# Fitting a helical minibinder to a response regulator

The site on this Sphingobacterium response regulator posed a problem of mixed chemistry. Hydrophobic side chains from its helices lay beside loops carrying prolines, charged groups and exposed backbone. A binder had to cover the nonpolar surface without burying polar groups that had no partner.

Target sequence: MKKRILIIDDKPAIGQLISIYLGNDYETHTVLSAVSAMEWLHNKNTVDLIISDYSMPEMNGFEFLMLLKGNELFKHIPIIFLSGEDSTATRIKLLENGADDFILKPFNPMELRLRINKALK

Starting minibinder, 92 residues: SRRERRKREFERRFRERLAEYKRERRREDPNPAHAGRHDRIYSTYRLAFDELLDDLVAQPGLTPEERERIFEHISRVTMQVIRDMVDDVERQ

In silico complex, binder last:
């Protein structure tokens, strides 16, 4: 019934606060790394949207994006990136390779909600 | 009430932390001249944002609704400070 959102950020507080903000309208699950996200996805969990930090240890957002888009099971899941860097090159690179949106940190959670709604249409 | 006092106290500490970051930025670069300064502005206030969110999650006695409202407030004020600092640099 509710759309399911996977949130990936190595800072636990931001994932928890996003989950609180969205929890009335969406079912949310938070993991702390792209590796944990892939494990969770392979464990037969359905996901309607991914919100992912870009700068993560071990596997960054672009590497994660390529893994998702190279997998027939996951390549259709829309993905929004959160980034602490204001880099036009990074934004273009992500969007050209299949990311649905790119949002700078700090961000307004109301704006995030609107972009989630757009990506889930 | 006690919860309302805790909320106002947290918001006061939040404003003090932002003011501290703003003073640090002014001391380090009172007369910025190049595009690289935008990156430093974002980096400085991104760290403040992360720390304030950590503080918010750790604050006892807040309801989820209160945490949501404070999250929105932290975000809005932090974004405004960044915008003001970027605008100042671009006018230089």

All structures, and every gain, loss or tie described here, were estimated by computation rather than measured.

The binder met the target with its helices 2 and 3. Each mutant was built from, and compared with, the best design up to that point, called the reference. Every change was made in the binder.

## Helix 3 beside target Pro109

The first mutant combined p.Glu72Phe with p.Met79Trp. Glu72 had rested against target Pro109, and Met79 against target Pro106, Phe107 and Asn108. The pair was computed to be unfavorable, and no reliable binding arrangement emerged. Two bulky rings may have crowded the target's loop, although either alone could have been responsible.

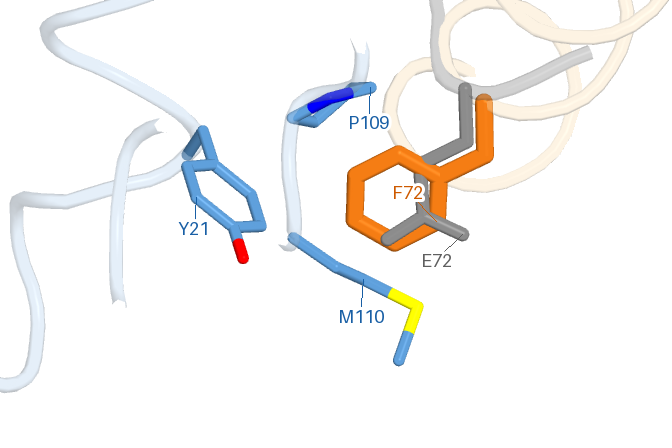
The p.Glu72Phe change near target Tyr21, Pro109 and Met110, with the old side chain gray, the new one orange and target residues blue, as in all close-ups. Throughout, dashed lines are the polar contacts of just the one model drawn; the description keeps to bonds found in a majority of the models.

Next, p.Glu72Leu revisited the position facing target Pro109, alongside p.Leu56Val, which shortened a side chain touching target Leu17. Predicted binding stayed about the same, so the reference was retained. Val56 still met Leu17, while Leu72 reached target Tyr21 as well as Pro109. Elsewhere, binder Ser75 gained contact with Pro109, and binder Arg46 touched target Lys105 but lost its hydrogen bond to the backbone of target Gly84. These gains and losses may have cancelled.

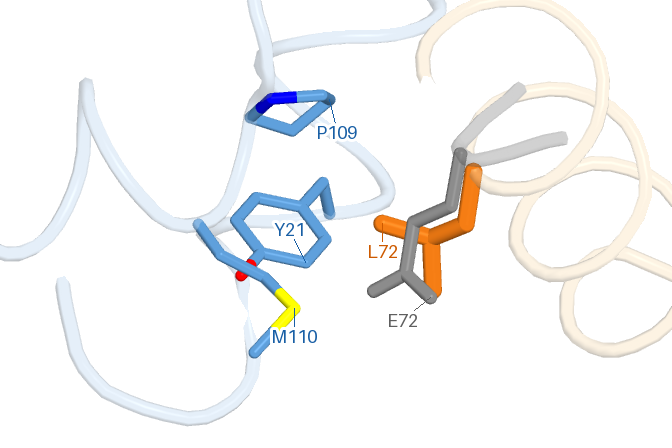
The p.Glu72Leu change, with target Tyr21, Pro109 and Met110.

## The binding face of helix 2

Arg46, which lay against target Gly84 and hydrogen-bonded to its backbone, was replaced through p.Arg46Leu. With it came p.Asp54Ser, at a residue that only grazed target Ala13. This mutant was predicted to bind more weakly and could not be placed with confidence. Leucine may have suited the polar loop surroundings poorly, but the loss of Asp54 could equally have mattered.

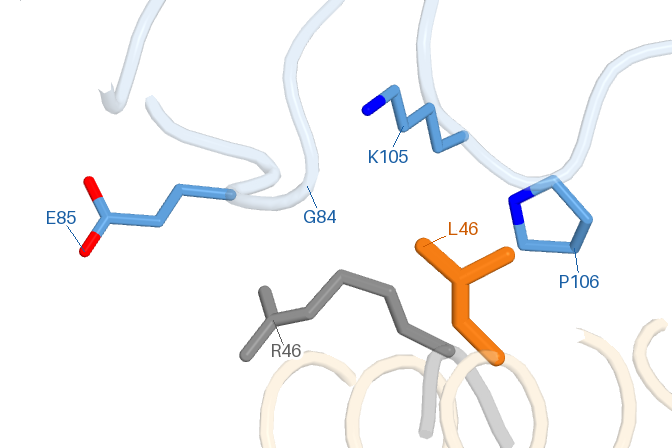
The p.Arg46Leu change, overlaid on the reference pose near target Gly84, Glu85, Lys105 and Pro106.

Another mutant carried p.Asp50Tyr, p.Leu56Tyr and p.Ile82Asn. Asp50 had brushed target Lys11, Leu56 had touched target Leu17, and Ile82, over on helix 3, had covered target Pro106. The combination was computed to be unfavorable, with no dependable model of the complex. Each change offered a possible explanation: an acid removed near a lysine, a large ring forced into an aliphatic contact, and a polar amide set against proline.

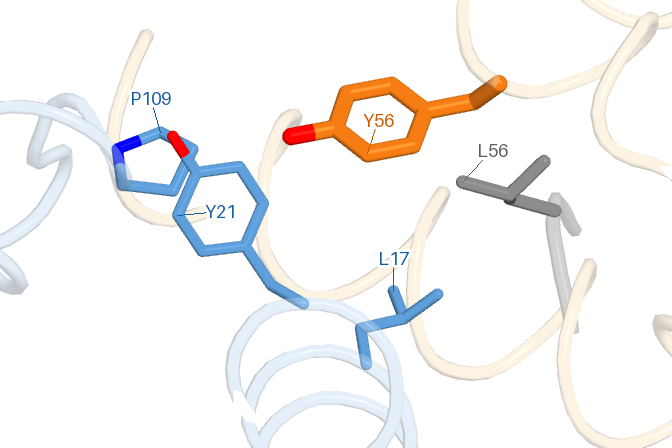
The p.Leu56Tyr change, overlaid on the reference pose near target Leu17, Tyr21 and Pro109.

The positions facing target Lys11 and Leu17 were varied again with p.Asp50Trp and p.Leu56Ile. Weaker binding was predicted, and the binder's placement was uncertain. Since another β-branched residue, valine, had been tolerated at position 56, suspicion fell more on the tryptophan. Both mutants with an aromatic residue at position 50 had lost ground, though neither isolated that change.

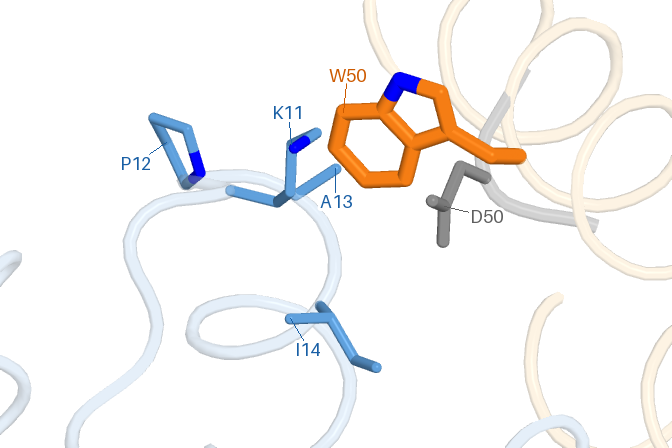
The p.Asp50Trp change, overlaid on the reference pose near target Lys11, Pro12, Ala13 and Ile14.

## The hydrophobic center and its borders

On helix 3, p.Glu68Phe was paired with p.Phe71Met. Glu68 had leaned on target Tyr21, while Phe71 sat among target Leu17, Ile18, Phe107 and Pro109. The exchange was computed to be unfavorable and yielded no trustworthy complex. A flexible methionine may have filled this hydrophobic hollow less well than a flat ring, and an aromatic group at the border evidently did not compensate.

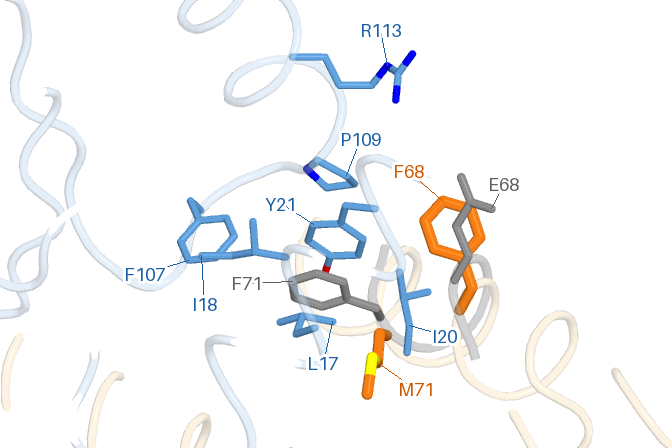
The p.Phe71Met and p.Glu68Phe changes, with target Leu17, Ile18, Ile20, Tyr21, Phe107, Pro109 and Arg113.

The next changes were p.Leu53Phe, p.Asp54Met and p.Ile82Phe. Leu53 had nestled against target Ile14 and Leu17, Asp54 had skimmed target Ala13, and Ile82 had met target Pro106. This mutant was predicted to bind more weakly, without a well-defined position on the target. All the replacements were larger and hydrophobic, which suggested that extra nonpolar bulk was of little use unless its shape fitted.

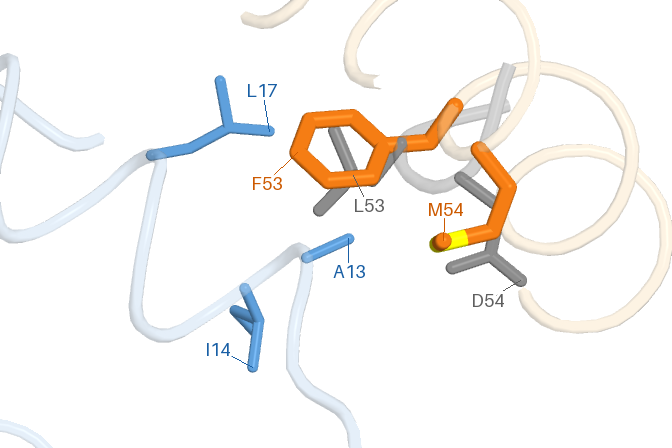
The p.Leu53Phe and p.Asp54Met changes, overlaid on the reference pose near target Ala13, Ile14 and Leu17.

Then came p.Tyr42His, p.Glu72Pro and p.Ser75Thr. Tyr42 had contacted target Leu104, Glu72 had contacted target Pro109, and Ser75 had hydrogen-bonded to the backbone of target Phe107. Together they were computed to be unfavorable, and the binding geometry was unresolved. Proline lacks the backbone NH that a helix needs, so distortion of helix 3 was a plausible cause, although the other changes could have contributed.

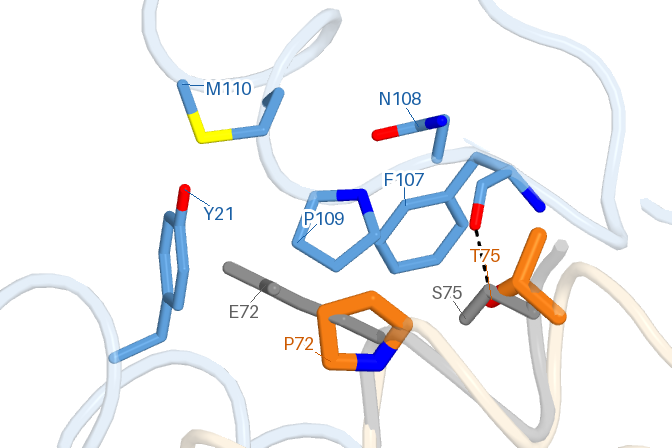
The p.Ser75Thr and p.Glu72Pro changes, with target Tyr21, Phe107, Asn108, Pro109 and Met110.

## Around the target's Lys105 loop and Ile20 rim

The starting design was still the reference when p.Arg46Gln and p.Phe49Trp were introduced. Arg46 had bonded to the backbone of target Gly84, and Phe49 had touched target Pro106. The mutant was predicted to bind far more tightly and became the reference.

Gln46 now lay against target Lys105, and Trp49 spanned target Lys105, Pro106 and Phe107. The larger indole probably covered the loop more fully, while glutamine stayed polar without bringing a positive charge near the lysine. Their shares could not be separated. Farther away, binder Glu68 reached target Ile20, and binder Glu72 touched target Met110 and hydrogen-bonded to target Asn108. Binder Leu53 and Phe71 lost contact with target Ile14 and Phe107, respectively.

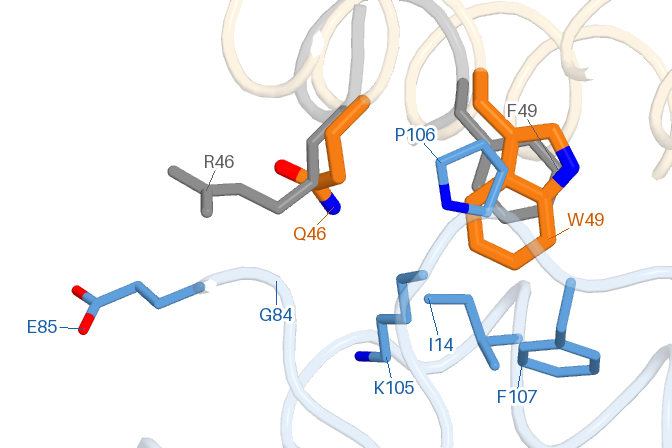
The p.Phe49Trp and p.Arg46Gln changes, with target Ile14, Gly84, Glu85, Lys105, Pro106 and Phe107.

Near the start of helix 3, p.Pro64Asp replaced a residue just within reach of target Ile20, and p.Arg69Glu altered one with no lasting target contact. The pair was computed to be favorable and was carried forward. Asp64 settled against Ile20, Glu69 remained out of contact, and binder Trp49 and Leu53 both reached target Ile14. Acidic residues often stabilize the beginning of a helix, so the benefit may have been partly indirect.

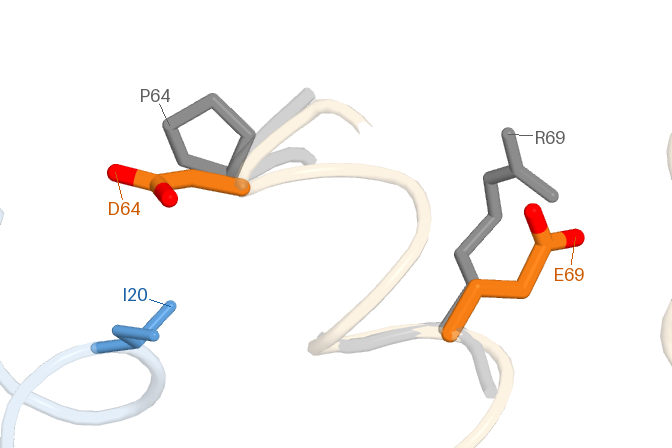
The p.Pro64Asp and p.Arg69Glu changes, with target Ile20.

The following mutant made two conservative changes, p.Leu53Ile opposite target Ile14 and Leu17, and p.Ile82Met opposite target Pro106. It was predicted to bind more weakly and was set aside. Both positions kept their partners, and Ile53 added target Ala13. Binder Gln46 gained Pro106 and binder Phe71 regained target Phe107, but binder Val57 left target Gln16 and binder Glu72 lost its hydrogen bond to target Asn108. Altered side-chain shapes may have shifted the fit enough to outweigh the new contacts.

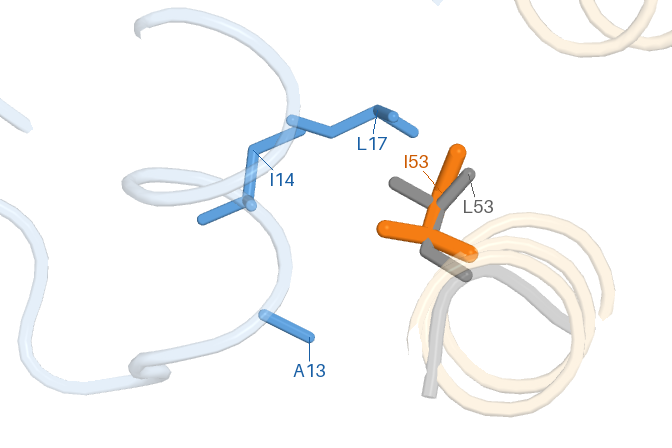
The p.Leu53Ile change, with target Ala13, Ile14 and Leu17.

In p.Glu72Ile and p.Arg76Asn, both old residues lay near target Asn108: Glu72 bonded to it and touched target Pro109, while Arg76 only grazed it. The computed effect was roughly neutral, leaving the reference in place. Ile72 met target Tyr21, and Asn76 took over the hydrogen bond to Asn108, which may have compensated for the missing glutamate. Binder Ser75 gained contact with Pro109 but lost its bond to the backbone of target Phe107.

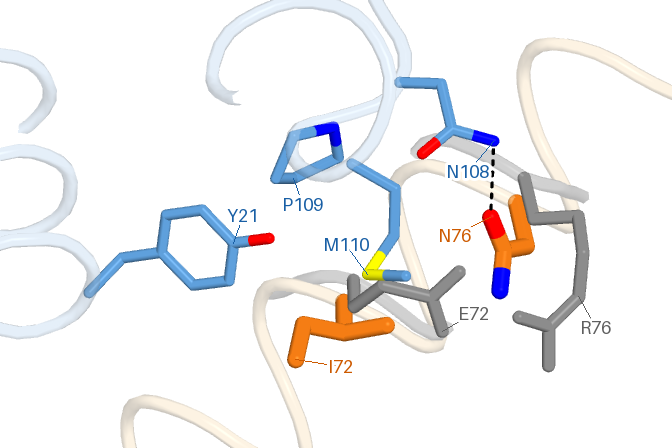
The p.Glu72Ile and p.Arg76Asn changes, with target Tyr21, Asn108, Pro109 and Met110.

A further mutant combined p.Tyr45Thr, p.Met79Leu and p.Glu90Asp. Tyr45 had brushed target Pro106, Met79 lay against target Phe107 and Asn108, and Glu90 had no regular partner on the target. Tighter binding was predicted, and all three changes entered the reference. Leu79 kept the methionine's partners, while Thr45 and Asp90 stayed clear of the target. Binder Gln46 gained Pro106, and binder Tyr42 loosened from target Leu104. The less flexible leucine may have helped, but the contacts did not clearly explain the gain.

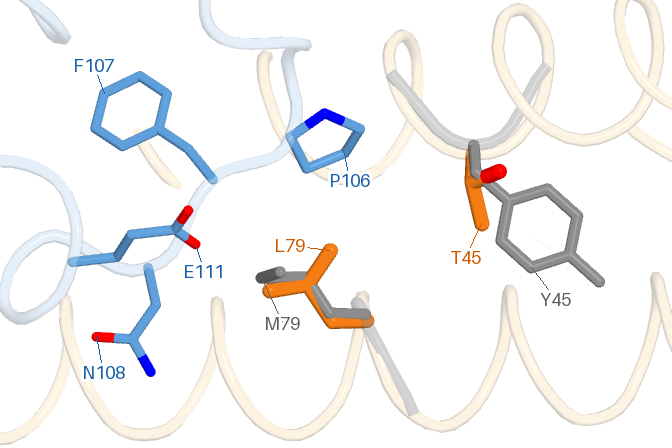
The p.Met79Leu and p.Tyr45Thr changes, with target Pro106, Phe107, Asn108 and Glu111.

## Helix 2 near target Asp86 and the loop

Asp39 sat near target Asp86, placing two negative charges together. The change p.Asp39Arg reversed the binder's charge there, accompanied by p.Lys22Leu at a helix 1 position away from the interface. The result was computed to be strongly unfavorable, with no reliable bound arrangement. Simple charge pairing would have suggested the opposite. Arginine may have fitted poorly, or either change may have disturbed the binder's own fold.

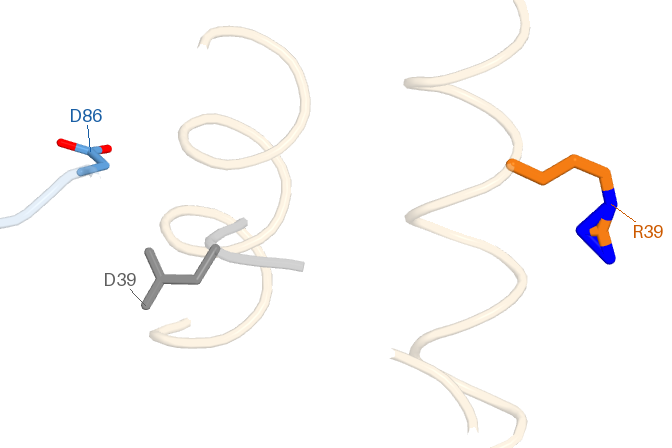
The p.Asp39Arg change, overlaid on the reference pose near target Asp86.

The changes p.Tyr42Trp and p.Trp49His were made together. Tyr42 had only skimmed target Leu104 and Lys105, whereas Trp49 bridged target Ile14, Lys105, Pro106 and Phe107. This mutant was predicted to bind far more weakly, and its position was uncertain. The smaller, more polar histidine probably could not replace the indole's broad coverage, although a cost from Trp42 could not be excluded.

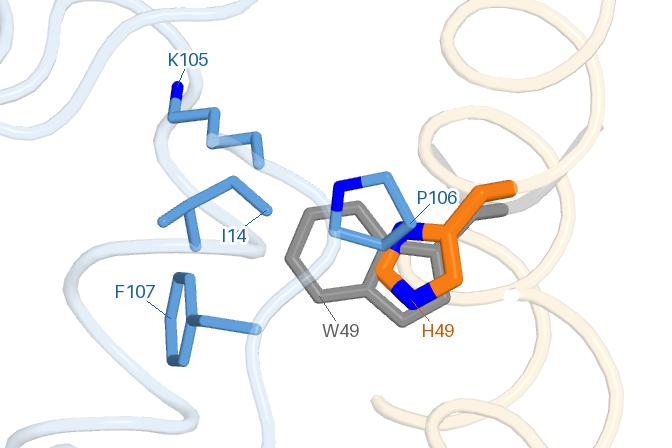
The p.Trp49His change, with target Ile14, Lys105, Pro106 and Phe107.

The changes p.Thr44Leu and p.Leu52Ala affected helix 2 residues that made no persistent contact with the target. Predicted binding was essentially unchanged, and neither was adopted. The new side chains also stayed off the target, which probably explained the tolerance, though binder Gln46 slipped away from target Pro106.

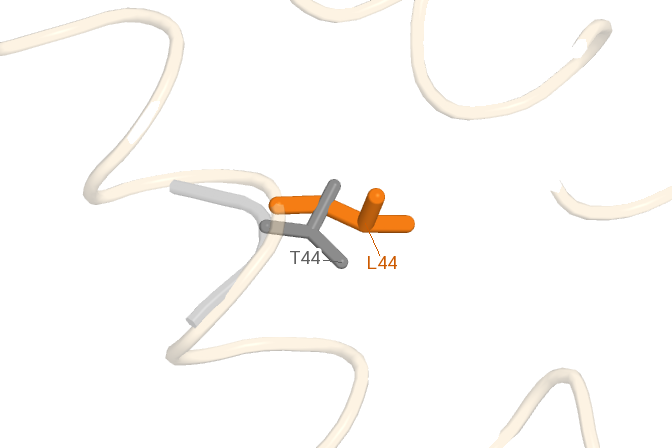
The p.Thr44Leu change, with no target residue near enough to be drawn.

## The interface as a whole

The best design carried p.Tyr45Thr, p.Arg46Gln, p.Phe49Trp, p.Pro64Asp, p.Arg69Glu, p.Met79Leu and p.Glu90Asp. It was predicted to bind far more tightly than the starting design, with a confidently modelled interface.

Final sequence: SRRERRKREFERRFRERLAEYKRERRREDPNPAHAGRHDRIYSTTQLAWDELLDDLVAQPGLTDEEREEIFEHISRVTLQVIRDMVDDVDRQ

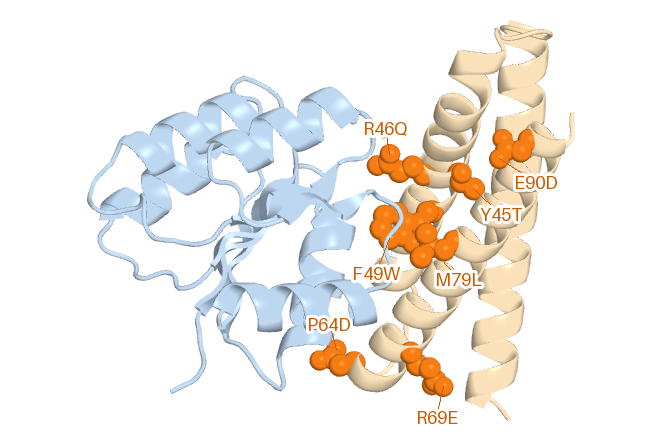
The final complex, with the target pale blue, the binder pale orange and side chains that differ from the start shown as orange spheres.

The predictions favored a closely fitted hydrophobic center. On the binder, this meant a broad aromatic Trp49 across target Ile14 and the Lys105–Phe107 stretch, and Phe71 among target Leu17, Ile18, Tyr21 and Pro109. Aliphatic Leu53, Leu56 and Val57 covered target Leu17 and its neighbors, while Thr78, Leu79 and Ile82 lined the target's Pro106–Asn108 loop.

Around that center, the favored binder residues were polar: neutral Gln46 by target Lys105, Asp50 by target Lys11, and Asp64 and Glu68 by target Ile20. Binder Ser75 and Glu72 supplied hydrogen bonds to the target's Phe107 backbone and Asn108, although position 72 also tolerated leucine or isoleucine in combination with other changes.

The predictions disfavored mutants that replaced the ring at binder position 71, shrank the one at 49, put proline within helix 3, or introduced aromatic bulk at 50, 53, 56, 68, 79 or 82. Even conservative swaps at 53 and 82 fared worse, as did the mutant with arginine at 39. Because changes always came in groups, these cautions applied more firmly to the combinations than to any single residue.